The starting design was a nanobody that sat against the cell division protein BolA, from Gammaproteobacteria, through its CDR2 and CDR3 loops. Every structure and binding effect described here was predicted by computer, not measured.

Target sequence: MEIDDVKNLIVRQVPDAEIYVQGEGCNFSVDVISESFSGISKLNRQKKVLSAIKDQLATGEIHAMSVKAFTPEEWKALTLVSIQ

Starting nanobody: QVQLQESGGGLVQAGGSLRLSCAASGRTSDLVVMGWFRQAPGKEREFVAAIELLVDVPKYVDSVKGRFTISRDNSKNTVYLEMNSLKPEDTAVYYCGATTDVGQVSFDEWSFDYWGQGTQVTVSS

This is the structural model for those sequences.
């Protein structure tokens, strides 16, 4: 499946998200940035993202996925640190 | 830091049924995928079935679809493999495995961090 397909699935569950997808075939890595993750544990953020691609995990269209979920503030902090 | 204990193996005639259990103990809060691999003599270990524990997604190798069912206890520390319509080709040592990388879902064998000691399943013709 294509990167855009993965992005479109995740947007259905997290409509306000900024989403970066890497990968090919059935193996993907995603960074999902949304204010809706504020106050939500890392585990529950992952659960929300994984629920968006549950059918594709079951069919094998997605075989492996790395999920990182951030608030916009957390994302900004990471990118500012790496600029140096 | 996770221990896996298989049970339920044995000898059964073709067409018969068995239920395997895998009980996890220790630091079980980090478990992501639990599942079953099998190894027949002289063959490489192969994927059979696994379940992703966060959103309850099962996956099966094609040769067991419709015959095997993976499920889990609601307490989340035990996974079951219900094996129906067993064939001689299903004869193997069945290993329970688990992954603990919370940031990643993978069904690949090398992603599995913990393994049980195996339980023998023998299907006679």
């Amino acid at each position: 499946m294509e990167i855009d397909d993965v992005k479109n699935l995740i947007v259905r569950q997290v409509p306000d998200a900024e989403i970066y997808v890497q990968g090919e075939g059935c193996n993907f890595s995603v960074d999902v940035i949304s204010e809706s993750f504020s106050g939500i544990s890392k585990l529950n953020r992952q659960k929300k993202v994984l629920s968006a691609i549950k059918d594709q995990l079951a069919t094998g269209e997605i075989h492996a996925m790395s999920v990182k979920a951030f608030t916009p503030e957390e994302w900004k902090a990471l990118t500012l640190v790496s600029i140096q | 830091q996770v221990q896996l204990q298989e049970s339920g193996g044995g000898l059964v005639q073709a067409g018969g049924s068995l239920r395997l259990s895998c009980a996890a103990s220790g630091r079980t809060s980090d478990l992501v995928v639990m599942g079953w691999f099998r190894q027949a003599p002289g063959k490489e270990r192969e994927f059979v079935a696994a379940i992703e524990l966060l959103v309850d997604v099962p996956k099966y190798v094609d040769s067991v679809k419709g015959r095997f069912t993976i499920s889990r206890d609601n307490s989340k520390n035990t996974v079951y493999l219900e094996m129906n319509s067993l064939k001689p080709e299903d004869t193997a040592v069945y290993y329970c495995g688990a992954t603990t990388d919370v940031g990643q879902v993978s069904f690949d064998e090398w992603s599995f961090d913990y393994w049980g000691q195996g339980t023998q399943v023998t299907v006679s013709s």

Numbering runs sequentially along each chain, without an antibody scheme. CDR2 lay on a helical surface, where the binder's Leu54, Val55 and Val57 covered target residues between Leu43 and Ala58. CDR3 ran beside a strand, with the binder's Gly103 and Val105 making backbone hydrogen bonds to target Val67 and Met65. Binder Lys59 and Asp108 both hydrogen-bonded to His63, in a target loop. This design was the first baseline.

The first candidate carried V105Y and was predicted to bind worse. Besides bonding to the strand, binder Val105 had rested against target Leu50. With tyrosine there, the nanobody could not be placed reliably. Valine is compact and favors an extended backbone, so a large ring may have been too much for this spot between helix and strand.

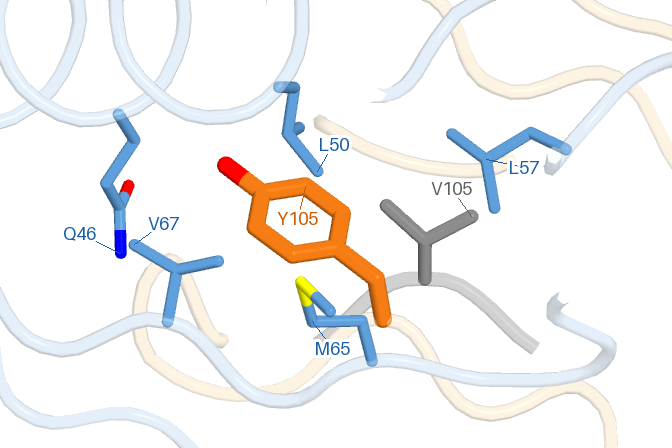
V105Y beside target Leu50, Leu57 and Met65, with the old side chain gray, the new one orange and target residues blue. Each close-up shows one of several predicted models, with close polar atoms joined by dashes; only those that persist from model to model count as bonds in the text.

For P58Q with K59W, both in CDR2, the predicted effect was negative. Binder Pro58 had only grazed target Ala58, while Lys59 had bonded to target His63. The mutations freed a constrained backbone and replaced a flexible charge with a bulky ring, but the binding arrangement became uncertain and neither could be blamed individually.

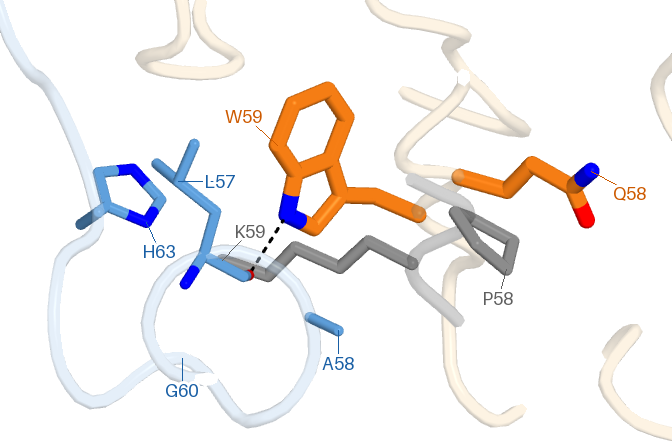
P58Q and K59W with target Leu57, Ala58, Gly60 and His63.

The G103H candidate was predicted to bind worse. Binder Gly103 had paired its backbone with that of target Val67, and histidine left no dependable model of the complex. Glycine has no side chain and can adopt backbone angles that strain other residues. Either property might have helped the loop meet the strand.

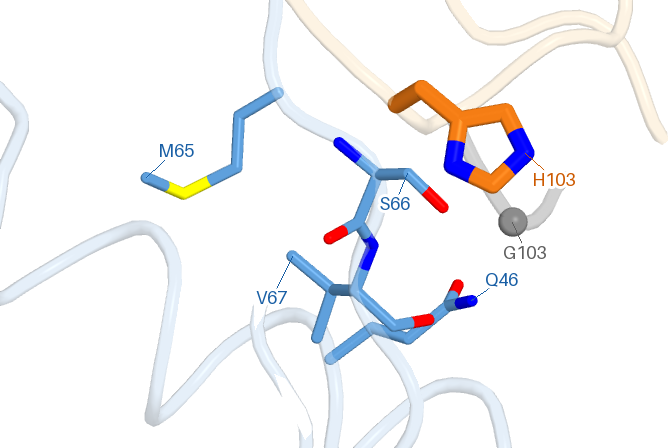
G103H overlaid on the baseline pose, with target Gln46, Met65, Ser66 and Val67.

Combining L54R with G103T had a negative predicted effect. Binder Leu54 had nestled among target Leu43, Gln46, Lys47 and Leu50. Arginine would bring a positive charge beside two leucines and a lysine, while threonine would add a branched side chain at the strand. Either could account for the loss, and no clear pose emerged to distinguish them.

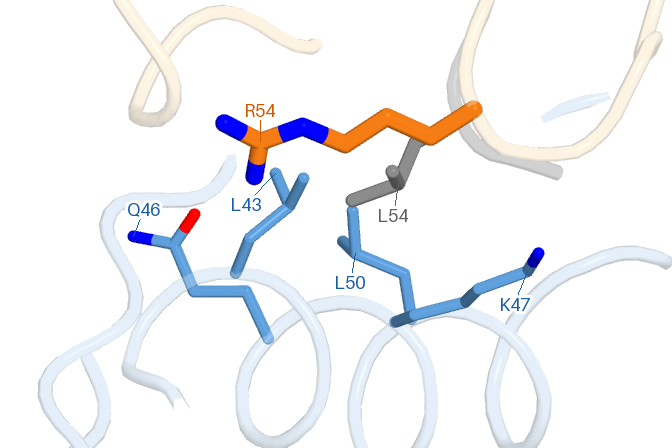
L54R overlaid on the baseline pose, among target Leu43, Gln46, Lys47 and Leu50.

With G103R alone, the nanobody was predicted to bind worse. Its position was too uncertain to tell whether the bond to target Val67 survived. A flexible chain had now fared like the histidine ring, suggesting that losing glycine mattered more than the shape of its replacement.

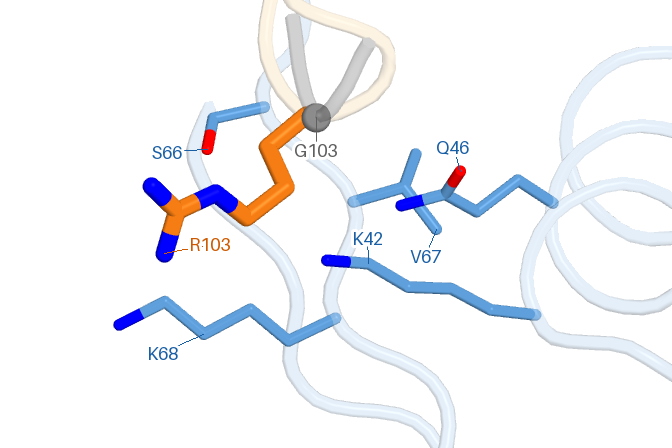
G103R with target Lys42, Gln46, Ser66, Val67 and Lys68.

Next came V57I with G103Y, and the predicted effect was negative. Binder Val57 had leaned on target Lys54, Leu57 and Ala58, but the new contacts could not be assigned with confidence. Isoleucine adds just one carbon, so the earlier results made the lost glycine the likelier cause.

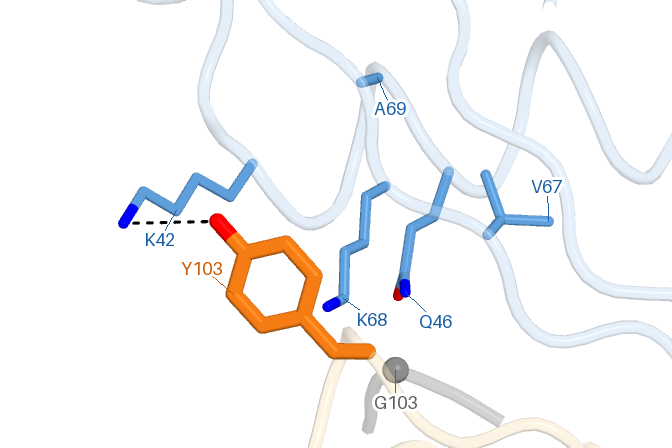
G103Y near target Lys42, Gln46, Val67 and Lys68.

The candidate with Q104Y was predicted to bind better. Binder Gln104 had contacted target Ser66, whereas tyrosine lay along Ala64, Met65 and Ser66. Binder Val55 also gained contact with target Lys47. A flat ring can cover an exposed strand and has less flexibility to lose than glutamine, which plausibly explains the gain. Q104Y entered the baseline.

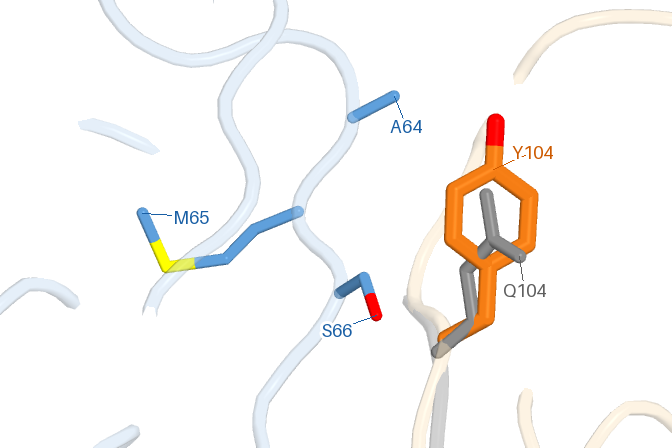
Q104Y alongside target Ala64, Met65 and Ser66.

V105A and F107L together had a strongly negative predicted effect. Binder Val105 had pressed on target Leu50, while Phe107 only brushed target Leu57 and His63 in this baseline. With both side chains smaller, no reliable placement was found. Lost hydrophobic bulk was a possible cause. Taken with V105Y, this hinted that position 105 needed a side chain of moderate size, although the alanine was not tested alone.

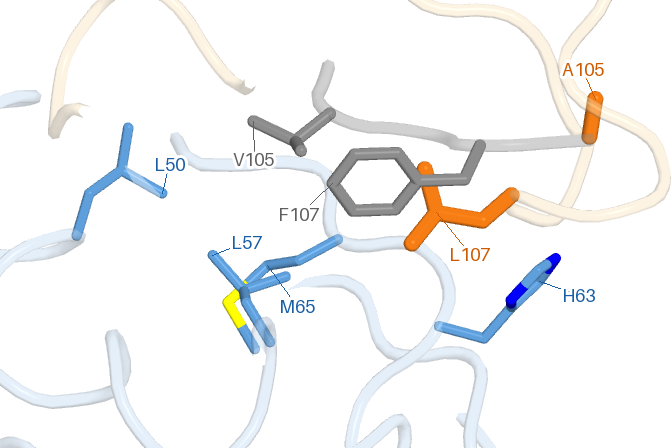
V105A and F107L overlaid on the baseline pose, with target Leu50, Leu57, His63 and Met65.

For V57I with P58L, the predicted effect was positive. Binder Ile57 met the same target residues as valine had, Lys54, Leu57 and Ala58, and Leu58 skimmed target Ala58 just as proline had. Elsewhere, binder Val105 reached target Leu57, and binder Lys59 lost its hydrogen bond to target His63. Closer hydrophobic packing may have outweighed that bond, though the two mutations' contributions could not be separated. Both were carried forward.

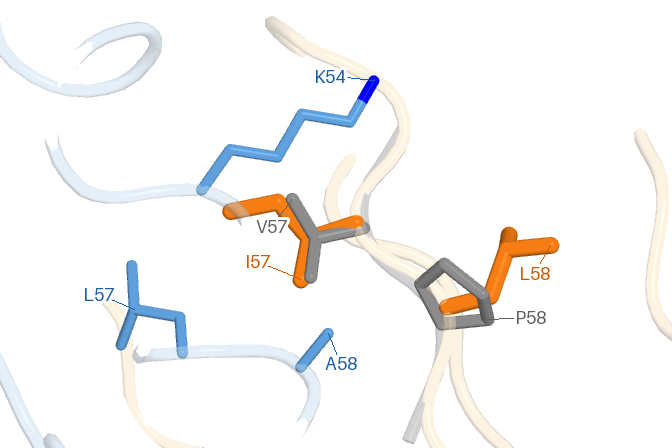
V57I and P58L beside target Lys54, Leu57 and Ala58.

A candidate bearing I57E and G103A was predicted to bind far worse. Binder Ile57 had covered the helix and Gly103 had bonded to the strand, but their replacements gave no trustworthy pose. Glutamate could in principle pair with target Lys54, yet its charge is a poor match for target Leu57 and Ala58. Even alanine's methyl group might also have disturbed CDR3.

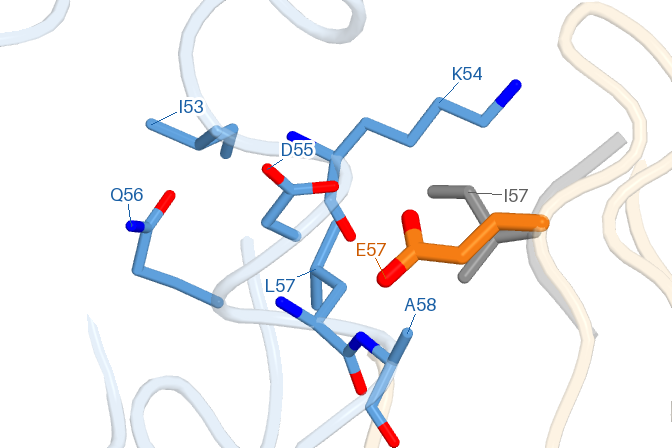
I57E overlaid on the baseline pose, with target residues Ile53 through Ala58.

When G103Y was paired with S106N, the predicted effect was strongly negative. Binder Ser106 had made only glancing contact with target His63 and Ala64, and the new complex was too uncertain to interpret. Suspicion again fell mainly on removing the glycine that bonded to target Val67.

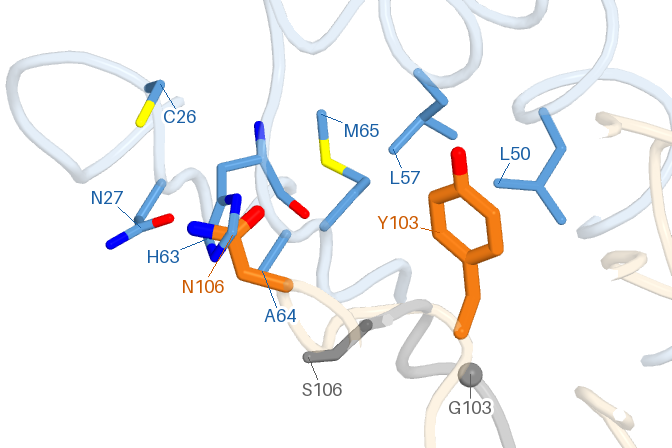
G103Y and S106N overlaid on the baseline pose, with target residues including His63, Ala64 and Met65.

With S29G and S106N, the nanobody was predicted to bind better. Binder Asn106 settled against target Ala64, which the shorter serine had scarcely reached. Position 29, in CDR1, had no lasting target contact before or after. The asparagine offered the visible explanation, but an indirect effect of a more flexible CDR1 could not be excluded. Both mutations joined the baseline.

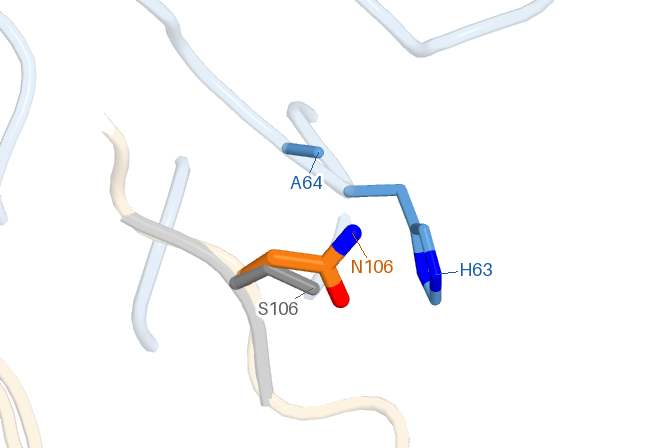
S106N next to target His63 and Ala64.

V102L with G103Y gave a candidate predicted to bind far worse. Binder Val102 had only lightly met target Gln46, and leucine now contacted both Leu43 and Gln46. Binder Tyr103 lay against target Ser66 and Lys68, with its backbone bond going to Ser66 instead of Val67. Binder Val55 gained packing against target Lys54, while Asp108 lost its packing against target His63. The added contacts may have come at the cost of distorted strand pairing, a reminder that touching more of a target need not help.

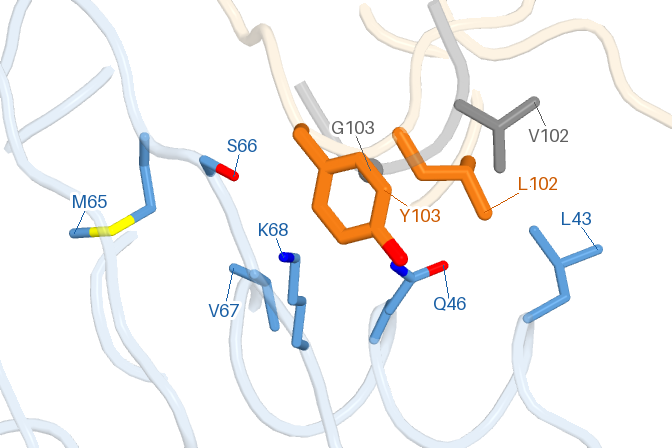
V102L and G103Y with target Leu43, Gln46, Ser66, Val67 and Lys68.

The predicted effect of G103Y by itself was strongly negative. Where glycine had paired with target Val67, tyrosine left the binding mode unresolved. This candidate isolated the mutation, showing that it needed no partner to do harm in the predictions.

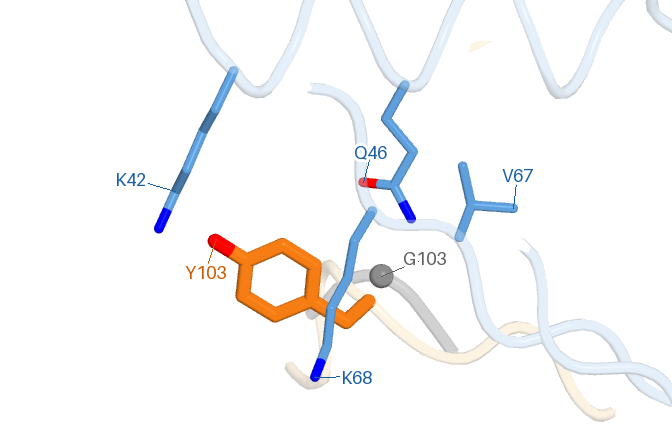
G103Y beside target Lys42, Gln46, Val67 and Lys68.

For F112Y, in CDR3, the predicted effect was roughly neutral. Neither ring made steady contact with the target, so the added hydroxyl presumably had nothing there to engage. The baseline kept Phe112.

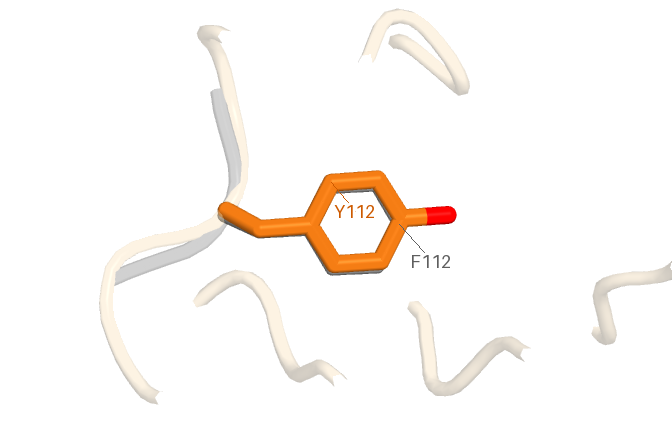
F112Y, with no target residue near enough to be drawn.

The combination of L58M and G103F was predicted to bind far worse. Binder Leu58 had been only a marginal neighbor of target Ala58, and the candidate had no well-defined pose. If position 103 was responsible, as seemed likely, dropping tyrosine's hydroxyl did not make a ring acceptable there.

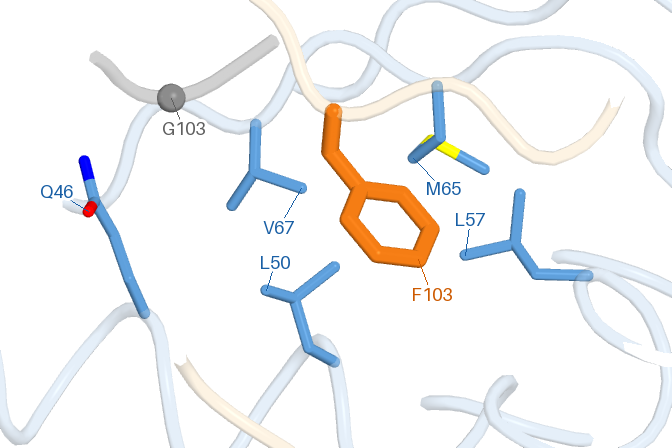
G103F overlaid on the baseline pose, with target Gln46, Leu50, Met65 and Val67.

G103Y alongside W110P had a strongly negative predicted effect. Binder Tyr103 kept the backbone bond to target Val67, added a hydrogen bond to Ser66 and contacted Lys42 and Lys68. Binder Val55 and Val102 gained packing on the helical surface, but Leu54 lost its packing against target Gln46, as did Asp108 against target His63. Preserving the Val67 bond was therefore not enough. Position 110 had no steady target contact in either form, although proline could have reshaped CDR3.

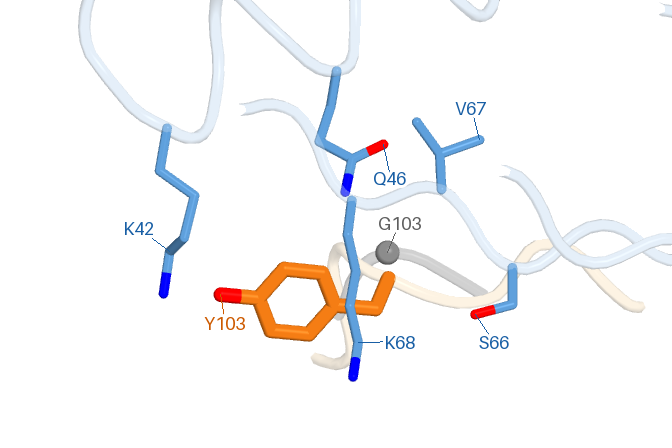
G103Y among target Lys42, Gln46, Ser66, Val67 and Lys68.

With V102L alone, the candidate was predicted to bind far worse. Valine had grazed target Gln46, and leucine made similarly faint contact with Gln46, Ser66 and Val67, while binder Tyr104 lost its contact with target Ala64. Leucine may have nudged the loop, but these small changes do not explain so large a drop.

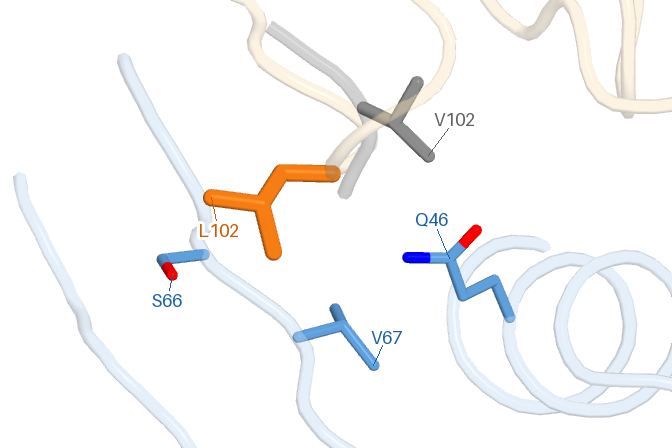
V102L near target Gln46, Ser66 and Val67.

The best design overall carried S29G, V57I, P58L, Q104Y and S106N. It was predicted to bind far better than the starting nanobody, and its interface was modelled with confidence.

Final nanobody: QVQLQESGGGLVQAGGSLRLSCAASGRTGDLVVMGWFRQAPGKEREFVAAIELLVDILKYVDSVKGRFTISRDNSKNTVYLEMNSLKPEDTAVYYCGATTDVGYVNFDEWSFDYWGQGTQVTVSS

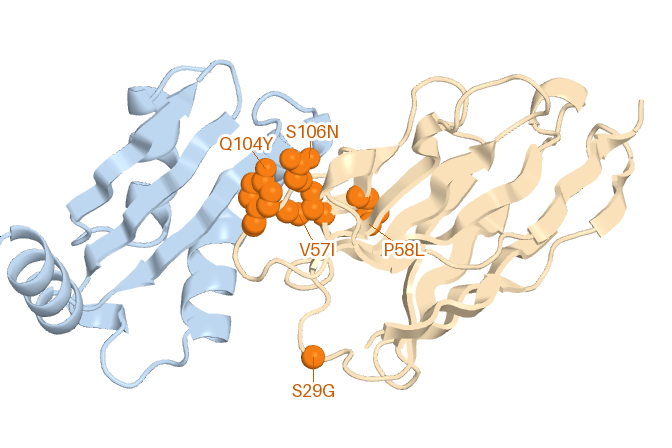
The whole final complex, with BolA pale blue, the nanobody pale orange and the side chains that differ from the start as orange spheres.

The predictions favored a binder that covered BolA's helical surface with aliphatic side chains while pairing its backbone with the neighboring strand. In CDR2, Leu54 and Val55 covered the area around target Lys47 and Leu50, Val55 also made a backbone hydrogen bond to target Lys54, and Ile57 lay against target Lys54, Leu57 and Ala58. Ile57 was favored together with Leu58. Charged residues at binder positions 54 and 57 appeared only in poorer candidates, though always alongside a mutation of Gly103.

In CDR3, the predictions favored glycine at 103 and a compact hydrophobic valine at 105, which supplied the backbone bonds to target Val67 and Met65. Between them, an aromatic tyrosine at 104 covered the strand and was the only gain traced to a single mutation. Binder Asn106, favored together with Gly29, contacted target Ala64, and Asp108 held target His63, whose bond to binder Lys59 proved dispensable. The clearest things to avoid were replacing Gly103, for which every substitute tried was disfavored alone or in a pair, lengthening Val102 to leucine, enlarging Val105 to tyrosine, and shrinking Val105 and Phe107 together.